A binder at this site has to solve two chemical problems at once: covering hydrophobic side chains spread across several helices, and accommodating the charged, mostly acidic residues around them. The target is an HPt domain-containing protein from Croceibacter atlanticus. All structures and outcomes here come from computational prediction rather than measurement.

Target sequence: MYNLNDIKDIANGDQEFLRTLIKTFIVEVPPDANGLSEAVENGNAALAYQYAHKLKPNLKSFGLNLDFEIGVIENWSERKTEQENAAKASLAISSTIHKVIKSLREDYSL

Starting binder sequence: MEELIEEFHEKFKPGKGLLIAAKAIRDLYRSGRIDPEEVREKLERVGRYVIEANGRDDPELRRALEELIERILEEL

Here is the predicted structure of the unmutated complex.
Amino acid sequence: MYNLNDIKDIANGDQEFLRTLIKTFIVEVPPDANGLSEAVENGNAALAYQYAHKLKPNLKSFGLNLDFEIGVIENWSERKTEQENAAKASLAISSTIHKVIKSLREDYSL
Amino acid sequence: MEELIEEFHEKFKPGKGLLIAAKAIRDLYRSGRIDPEEVREKLERVGRYVIEANGRDDPELRRALEELIERILEEL
């Protein structure tokens, strides 16, 4: 579901920093996920692209395998696929993020 | 700080980002948990992570990261 190897490498054995990195993801990512979902619902492909690009590096840093779904959002903004495919991808992104955050809270007592 | 990092991400579009890490470092600094030298050390390690994740040593990316880190430190 998630992979913290990159985050742990950044933390370099500093457990307080590791916990702070995880907490920051939990706090900062959901607003961007919500923004993406709203943009897709409203048919605003340009804004959806901006949120997807903002999310992408943060999701990859936590080892979330959402590259396909992000790509669907990008294809929609490039008129290579339909809004209903973007909506499915957006739901998958949001669902995965919420599941990962729940797991992170449980695994790290946050 | 966030604007500087977002401009960097927009210009270089690195494969993995540093915004989460930079915010975490700032939180530790503002809470008195680390000092400015520790802030620099952590930011430099994040920078190496971003360069390594890029997969190829890019002198312009490296230089831009070094400048970004200095500007972040000046804002603290």

This 76-residue minibinder is the first running best. Its helix 2 lays Ile20, Ala24 and Leu28 along the target helix bearing Phe17 and Phe25, while its helix 3 brings Arg45 and Tyr49 against target Ile10.

## Mutant 1: L28V/Y49R

Basically, L28V/Y49R pushes predicted binding sharply downward. Binder Leu28 touches target Glu16, Phe17 and Thr20, whereas the shorter valine reaches only Thr20. Binder Arg49 gives up tyrosine's hydrogen bond to target Ser61 for bonds to Asn12 and the Asp9 backbone. Binder Arg45 loses its own bond to that asparagine, suggesting that the arginines compete.

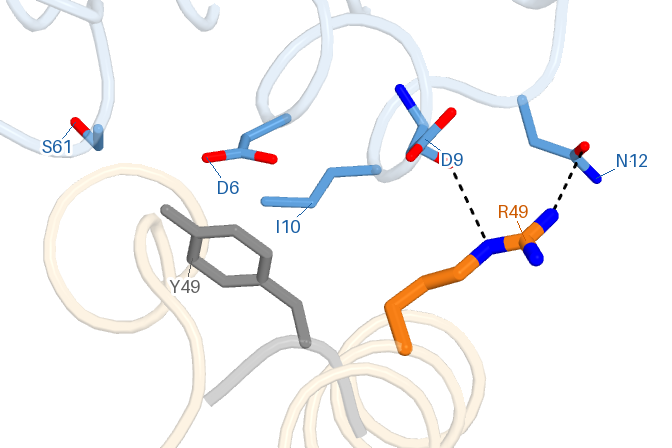
Y49R beside target Asp6, Asp9, Ile10, Asn12 and Ser61, with the old side chain gray, the new one orange and target residues blue. Throughout, dashed lines are the polar contacts of just the one model drawn; a bond that most other predictions lack is treated as absent in the text.

## Mutant 2: A21V/K23N

Relative to the running best, A21V/K23N makes a far poorer predicted binder. Binder Val21 gains packing against target Ile10 and Leu21. Binder Asn23 replaces lysine's salt bridge to target Glu28 with a hydrogen bond. Losing the charge pair may be costly, but the two effects cannot be separated.

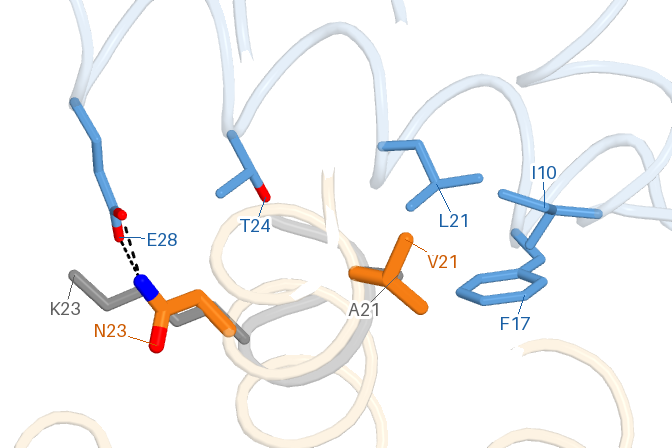
A21V/K23N with target Ile10, Phe17, Leu21, Thr24 and Glu28.

## Mutant 3: E6Y/A24V

If the binder takes on E6Y/A24V, its engagement is expected to be severely impaired. Binder Tyr6 forfeits glutamate's salt bridge to target Lys54. Binder Val24 adds contact with target Thr24, but binder Leu28 loses all its packing, as though the branched valine props helix 2 away. New contacts from helix 1 do not compensate.

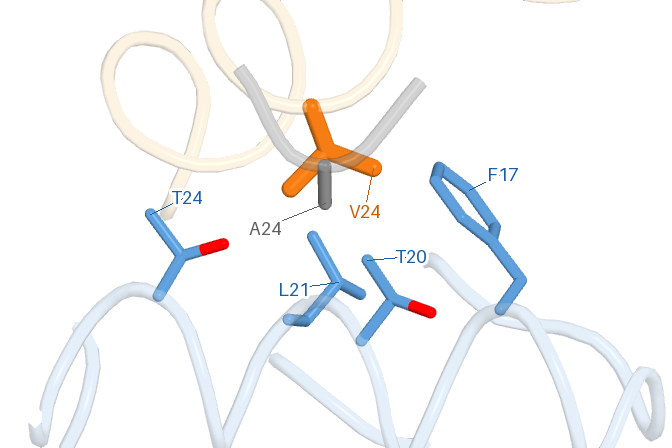
A24V with target Phe17, Thr20, Leu21 and Thr24.

## Mutant 4: K16L/I20L

K16L/I20L basically leaves predicted binding where it is, and is not carried forward. In the binder's loop, Leu16 trades a salt bridge to target Asp6 for contact with Ile10 and Ser61. Binder Leu20 leaves target Glu28, keeps Thr24, Phe25 and Asn58, and adds Leu21 and Phe62, a plausible fit for a similar hydrophobic side chain.

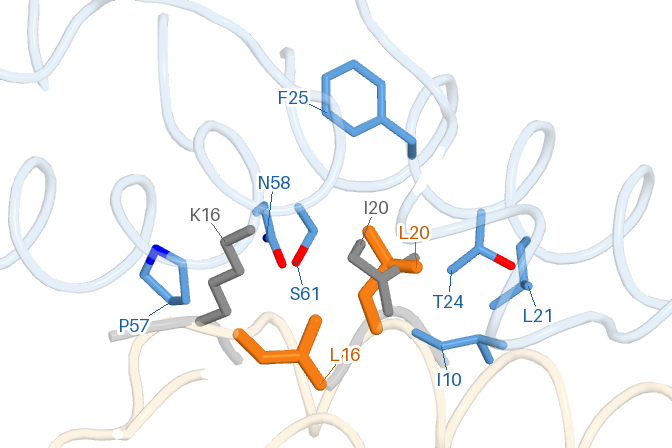
K16L/I20L with target Ile10, Leu21, Thr24, Phe25, Asn58 and Ser61.

## Mutant 5: I20R/D27E

Compared with the running best, I20R/D27E gives a much poorer modelled binder. No reliable placement emerges, so the new contacts are unknown. Binder Asp27 only grazes the target, while Ile20 rests against target Phe25, where burying arginine's charge is probably expensive.

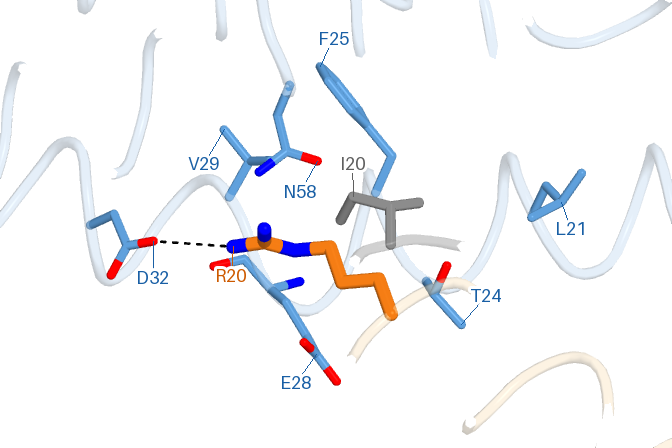
I20R with target Thr24, Phe25, Glu28, Asp32 and Asn58.

## Mutant 6: L28N/K42N

With L28N/K42N, engagement is predicted to suffer greatly. Both short, polar asparagines fall away from target Phe17, and binder position 42 loses its salt bridge to target Asp14. Binder Arg45 also loses its bonds to target Asp9 and Asn12, suggesting that this whole end of the interface loosens.

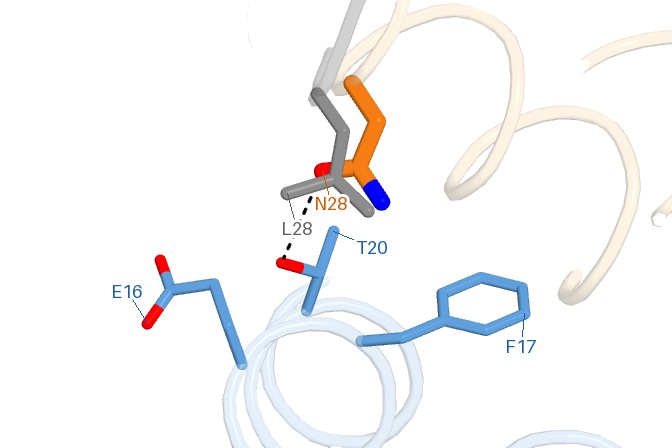
L28N with target Glu16, Phe17 and Thr20.

## Mutant 7: I20P/R45K

I20P/R45K drives computed binding steeply downward, leaving the binder's placement uncertain. Proline lacks a backbone amide hydrogen and may distort helix 2. Lysine keeps the charge of binder Arg45 but lacks the branched guanidinium group suited to bridging target Asp9 and Asn12. Either edit could be responsible.

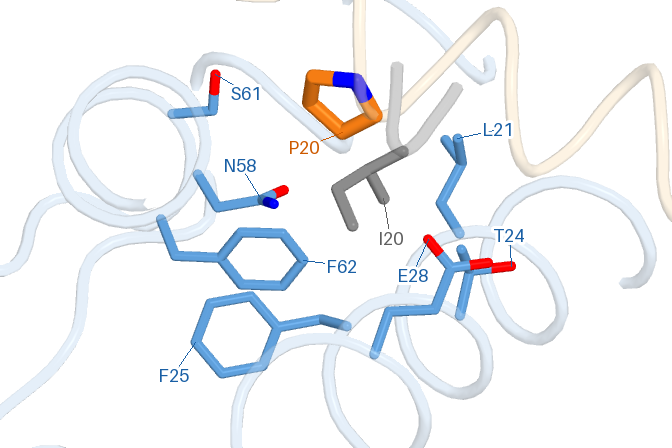
I20P with target Thr24, Phe25, Glu28 and Asn58.

## Mutant 8: I20Y/L28H

Relative to the running best, I20Y/L28H makes a poorer predicted binder. Binder Tyr20 leaves target Thr24, reaches Val29 and hydrogen-bonds to Asp32. Binder His28 keeps leucine's partners and adds a hydrogen bond to target Thr20. Polar groups must shed water to form such bonds, which may cost more than it returns here.

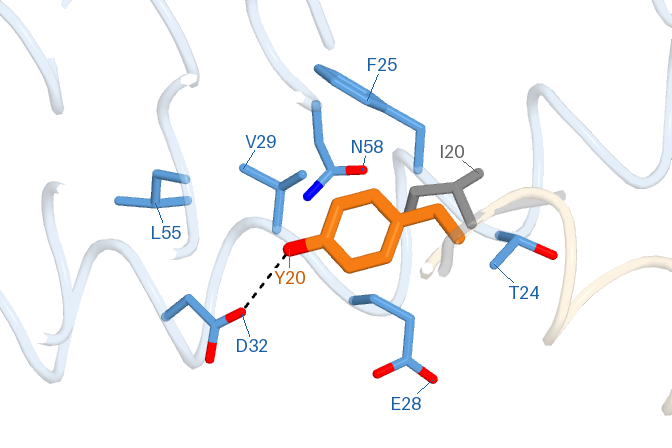
I20Y with target Thr24, Phe25, Val29 and Asp32.

## Mutant 9: L28Y/R45Y

If the binder adopts L28Y/R45Y, its modelled engagement is badly impaired. Binder Tyr28 retains leucine's contacts and bonds to the backbone of target Phe17. Binder Tyr45 preserves arginine's packing and hydrogen bonds, but cannot form its salt bridge to target Asp9. That points to charge, although bulk at binder position 28 may also matter.

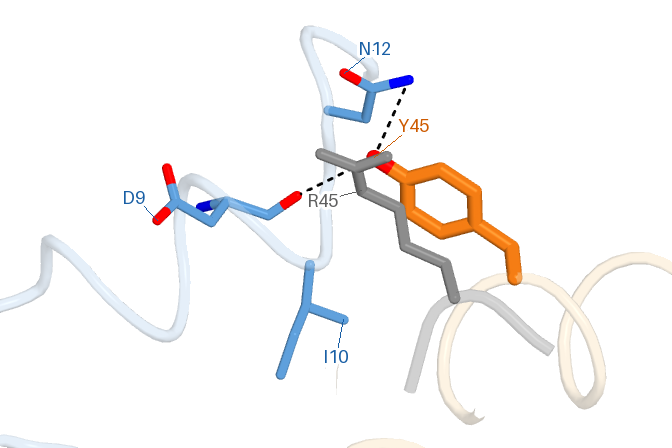
R45Y with target Asp9, Ile10 and Asn12.

## Mutant 10: A24M/R45I

Basically, A24M/R45I sends predicted binding far downward, and no dependable complex emerges. Methionine may overfill the space where binder Ala24 meets target Phe17, Thr20 and Leu21. Isoleucine's side chain can make none of the polar bonds of binder Arg45.

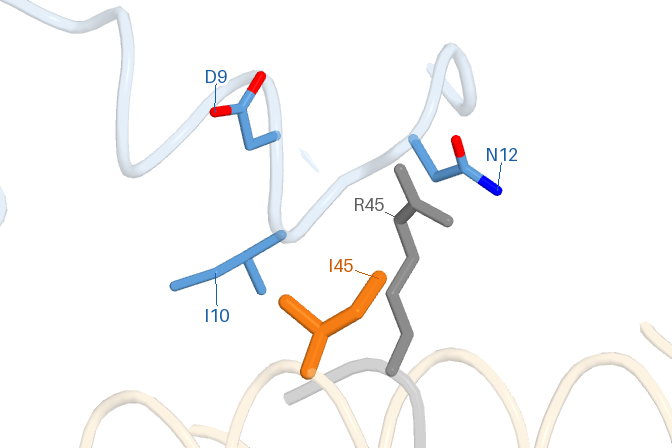
R45I with target Asp9, Ile10 and Asn12.

## Mutant 11: K16M/Y49H

K16M/Y49H makes a better predicted binder than the running best, and both edits carry forward. Binder Met16 exchanges lysine's salt bridge for packing against target Asp6, Ile10 and Ser61. Binder His49 lies against target Asp9 and Ile10 and releases Ser61, which now bonds to the backbone of binder Gly17. Binder His9 and Ile20 gain contact with target Pro57 and Phe62, respectively. A flexible hydrophobic chain and a smaller ring may together allow closer seating.

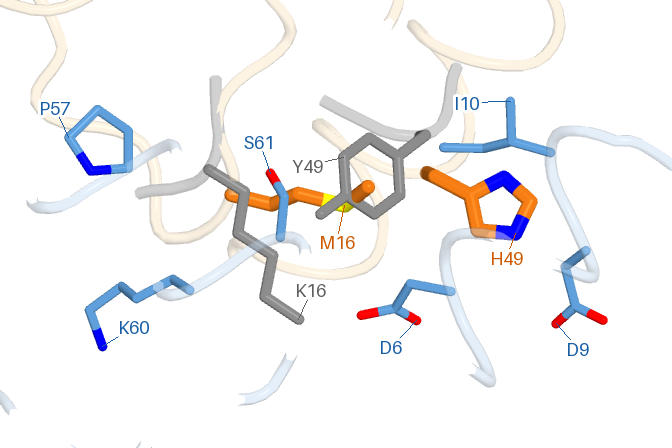
K16M/Y49H with target Asp6, Asp9, Ile10, Pro57, Lys60 and Ser61.

## Mutant 12: L18I/L19Y

With L18I/L19Y, engagement is expected to be roughly preserved, and the running best stands. Binder position 18 has no persistent target contact with either side chain. Position 19 goes from brushing target Asn58 to touching and hydrogen-bonding with Glu28, without evident benefit.

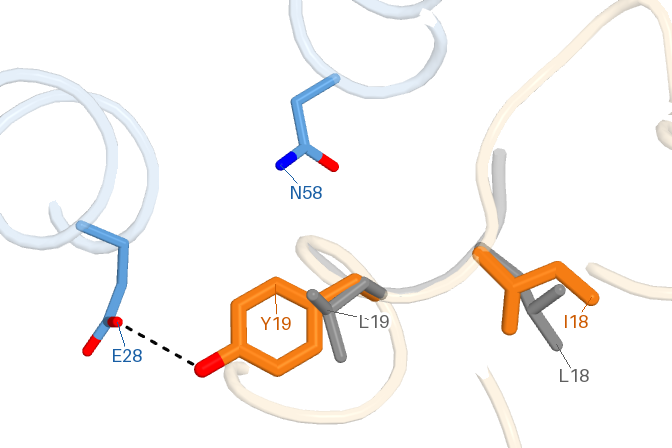
L18I/L19Y with target Glu28 and Asn58.

## Mutant 13: I20T/H49F

I20T/H49F pushes modelled binding strongly downward. The binder's small, polar Thr20 bonds to target Asn58 but abandons Phe25 and Phe62, probably leaving hydrophobic surface poorly covered. Binder Phe49 keeps contact with target Ile10 but loses Asp9, and binder His9, Met16 and Val46 also shed contacts.

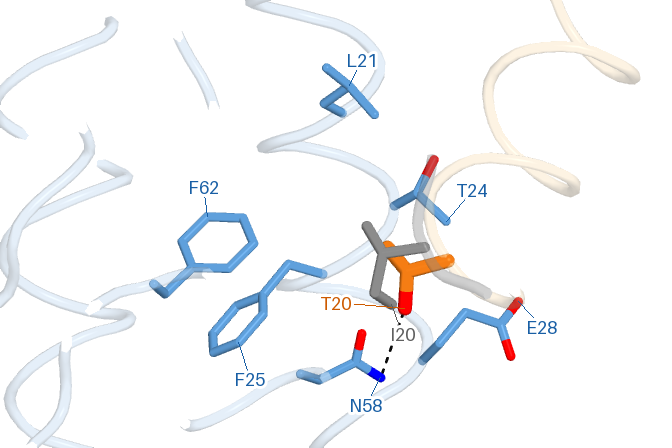
I20T with target Thr24, Phe25, Asn58 and Phe62.

## Mutant 14: I20Y/H49L

Against the running best, I20Y/H49L yields a poorer predicted binder. Binder Tyr20 again reaches target Asp32, this time leaving Phe25 and Phe62. Binder Leu49 retains histidine's packing partners, while His9 and Met16 lose contacts. Both mutants containing I20Y fall behind, suggesting that its hydrogen bond is a poor exchange for aliphatic packing.

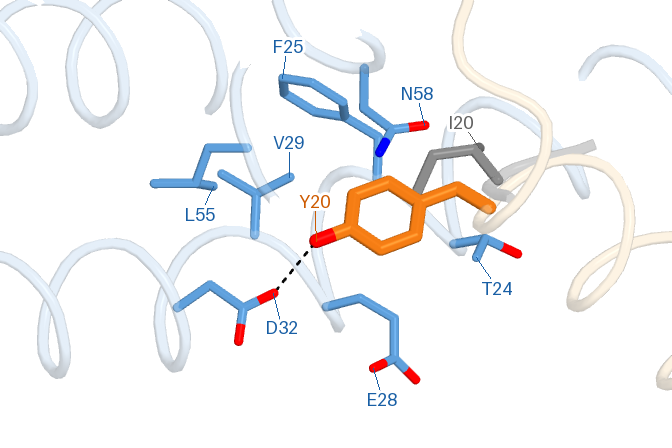
I20Y with target Phe25, Glu28, Val29 and Asp32.

## Mutant 15: A21L/A53E

If the binder takes on A21L/A53E, its predicted engagement is enhanced, making this the running best. Binder Leu21 only skims target Ile7, Ile10 and Leu21, and binder position 53, previously out of contact, now puts a negative charge near target Asp6. These contacts do not explain the gain, which may be indirect: binder His49 now hydrogen-bonds to target Asp6, and binder Gly17 pairs its backbone with that of target Pro57. Binder Ile20 does lose target Phe62.

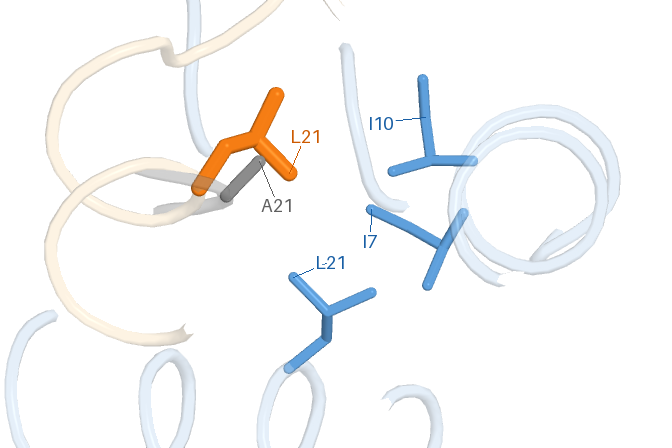
A21L with target Ile7, Ile10 and Leu21.

## Mutant 16: G15K/A24T

Basically, G15K/A24T moves predicted binding downward. Binder Thr24 adds contact with target Phe17 and a hydrogen bond to target Thr24. Binder Lys15, like glycine, hardly meets the target, but the backbone bond from binder Gly17 to target Pro57 disappears. The loop may need glycine's flexibility, or threonine may crowd helix 2.

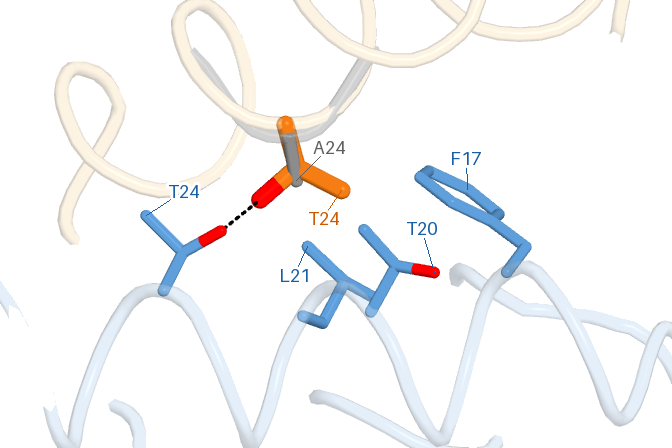
A24T with target Phe17, Thr20, Leu21 and Thr24.

## Mutant 17: A24L/R45T

Relative to the running best, A24L/R45T makes a far poorer computed binder, with no trustworthy placement. Leucine is probably too large where binder Ala24 meets target Thr20 and Leu21. Threonine has neither the reach nor the charge that binder Arg45 offers target Asp9.

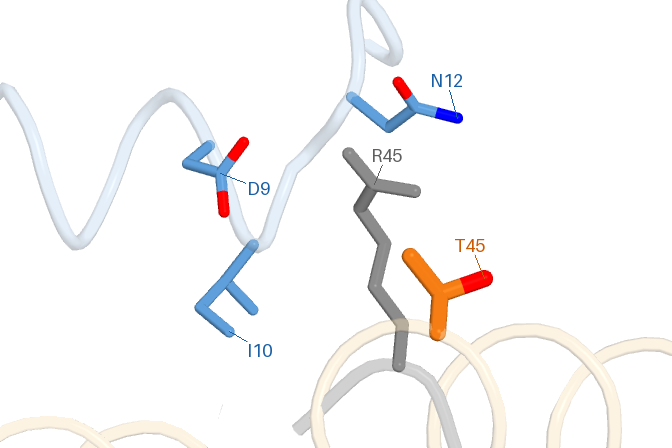
R45T laid onto the earlier design's pose, with target Asp9, Ile10 and Asn12.

## Mutant 18: A24V/V46I

With A24V/V46I, engagement is predicted to be greatly impaired, and the new contacts cannot be read reliably. Both edits enlarge binder residues already touching the target, Ala24 at target Thr20 and Leu21, and Val46 at target Ile10. Crowding would fit the decline of every mutant that replaces binder Ala24.

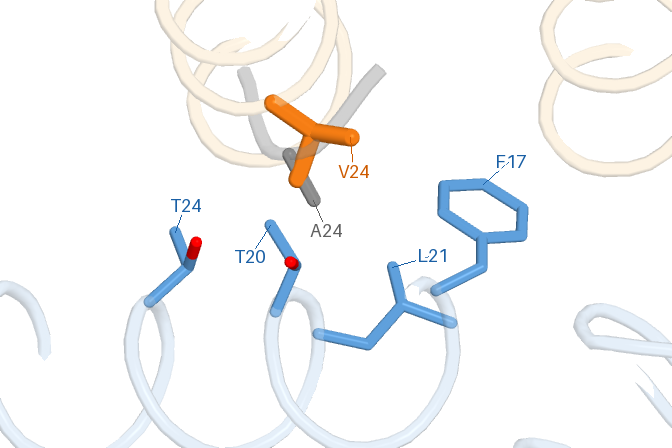
A24V with target Phe17, Thr20, Leu21 and Thr24.

## What this target wants

The overall best is mutant 15, which carries K16M/A21L/Y49H/A53E. It is predicted to bind far better than the start, with a confidently modelled interface.

Final binder sequence: MEELIEEFHEKFKPGMGLLILAKAIRDLYRSGRIDPEEVREKLERVGRHVIEENGRDDPELRRALEELIERILEEL

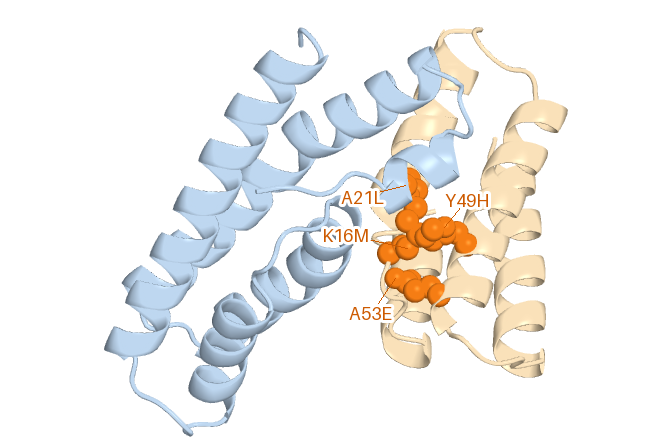
The final complex, with the target pale blue, the binder pale orange and side chains that differ from the start as orange spheres.

Because edits come in pairs, individual preferences remain inferences. On binder helix 2, the predictions favor isoleucine or leucine at 20 against target Phe25, a small alanine at 24, and leucine at 28 over target Phe17. Around this core they favor positive charges, with binder Lys23, Lys42 and Arg45 facing target Glu28, Asp14 and Asp9, respectively.

They also favor the binder's Met16 together with His49 around target Ile10, its Leu21 together with Glu53, and a loop whose backbone can bond to target Pro57 and Ser61. They disfavor enlarging binder Ala24, replacing Leu28 or Arg45, and putting polar residues or proline at position 20, even where a substitution adds a hydrogen bond.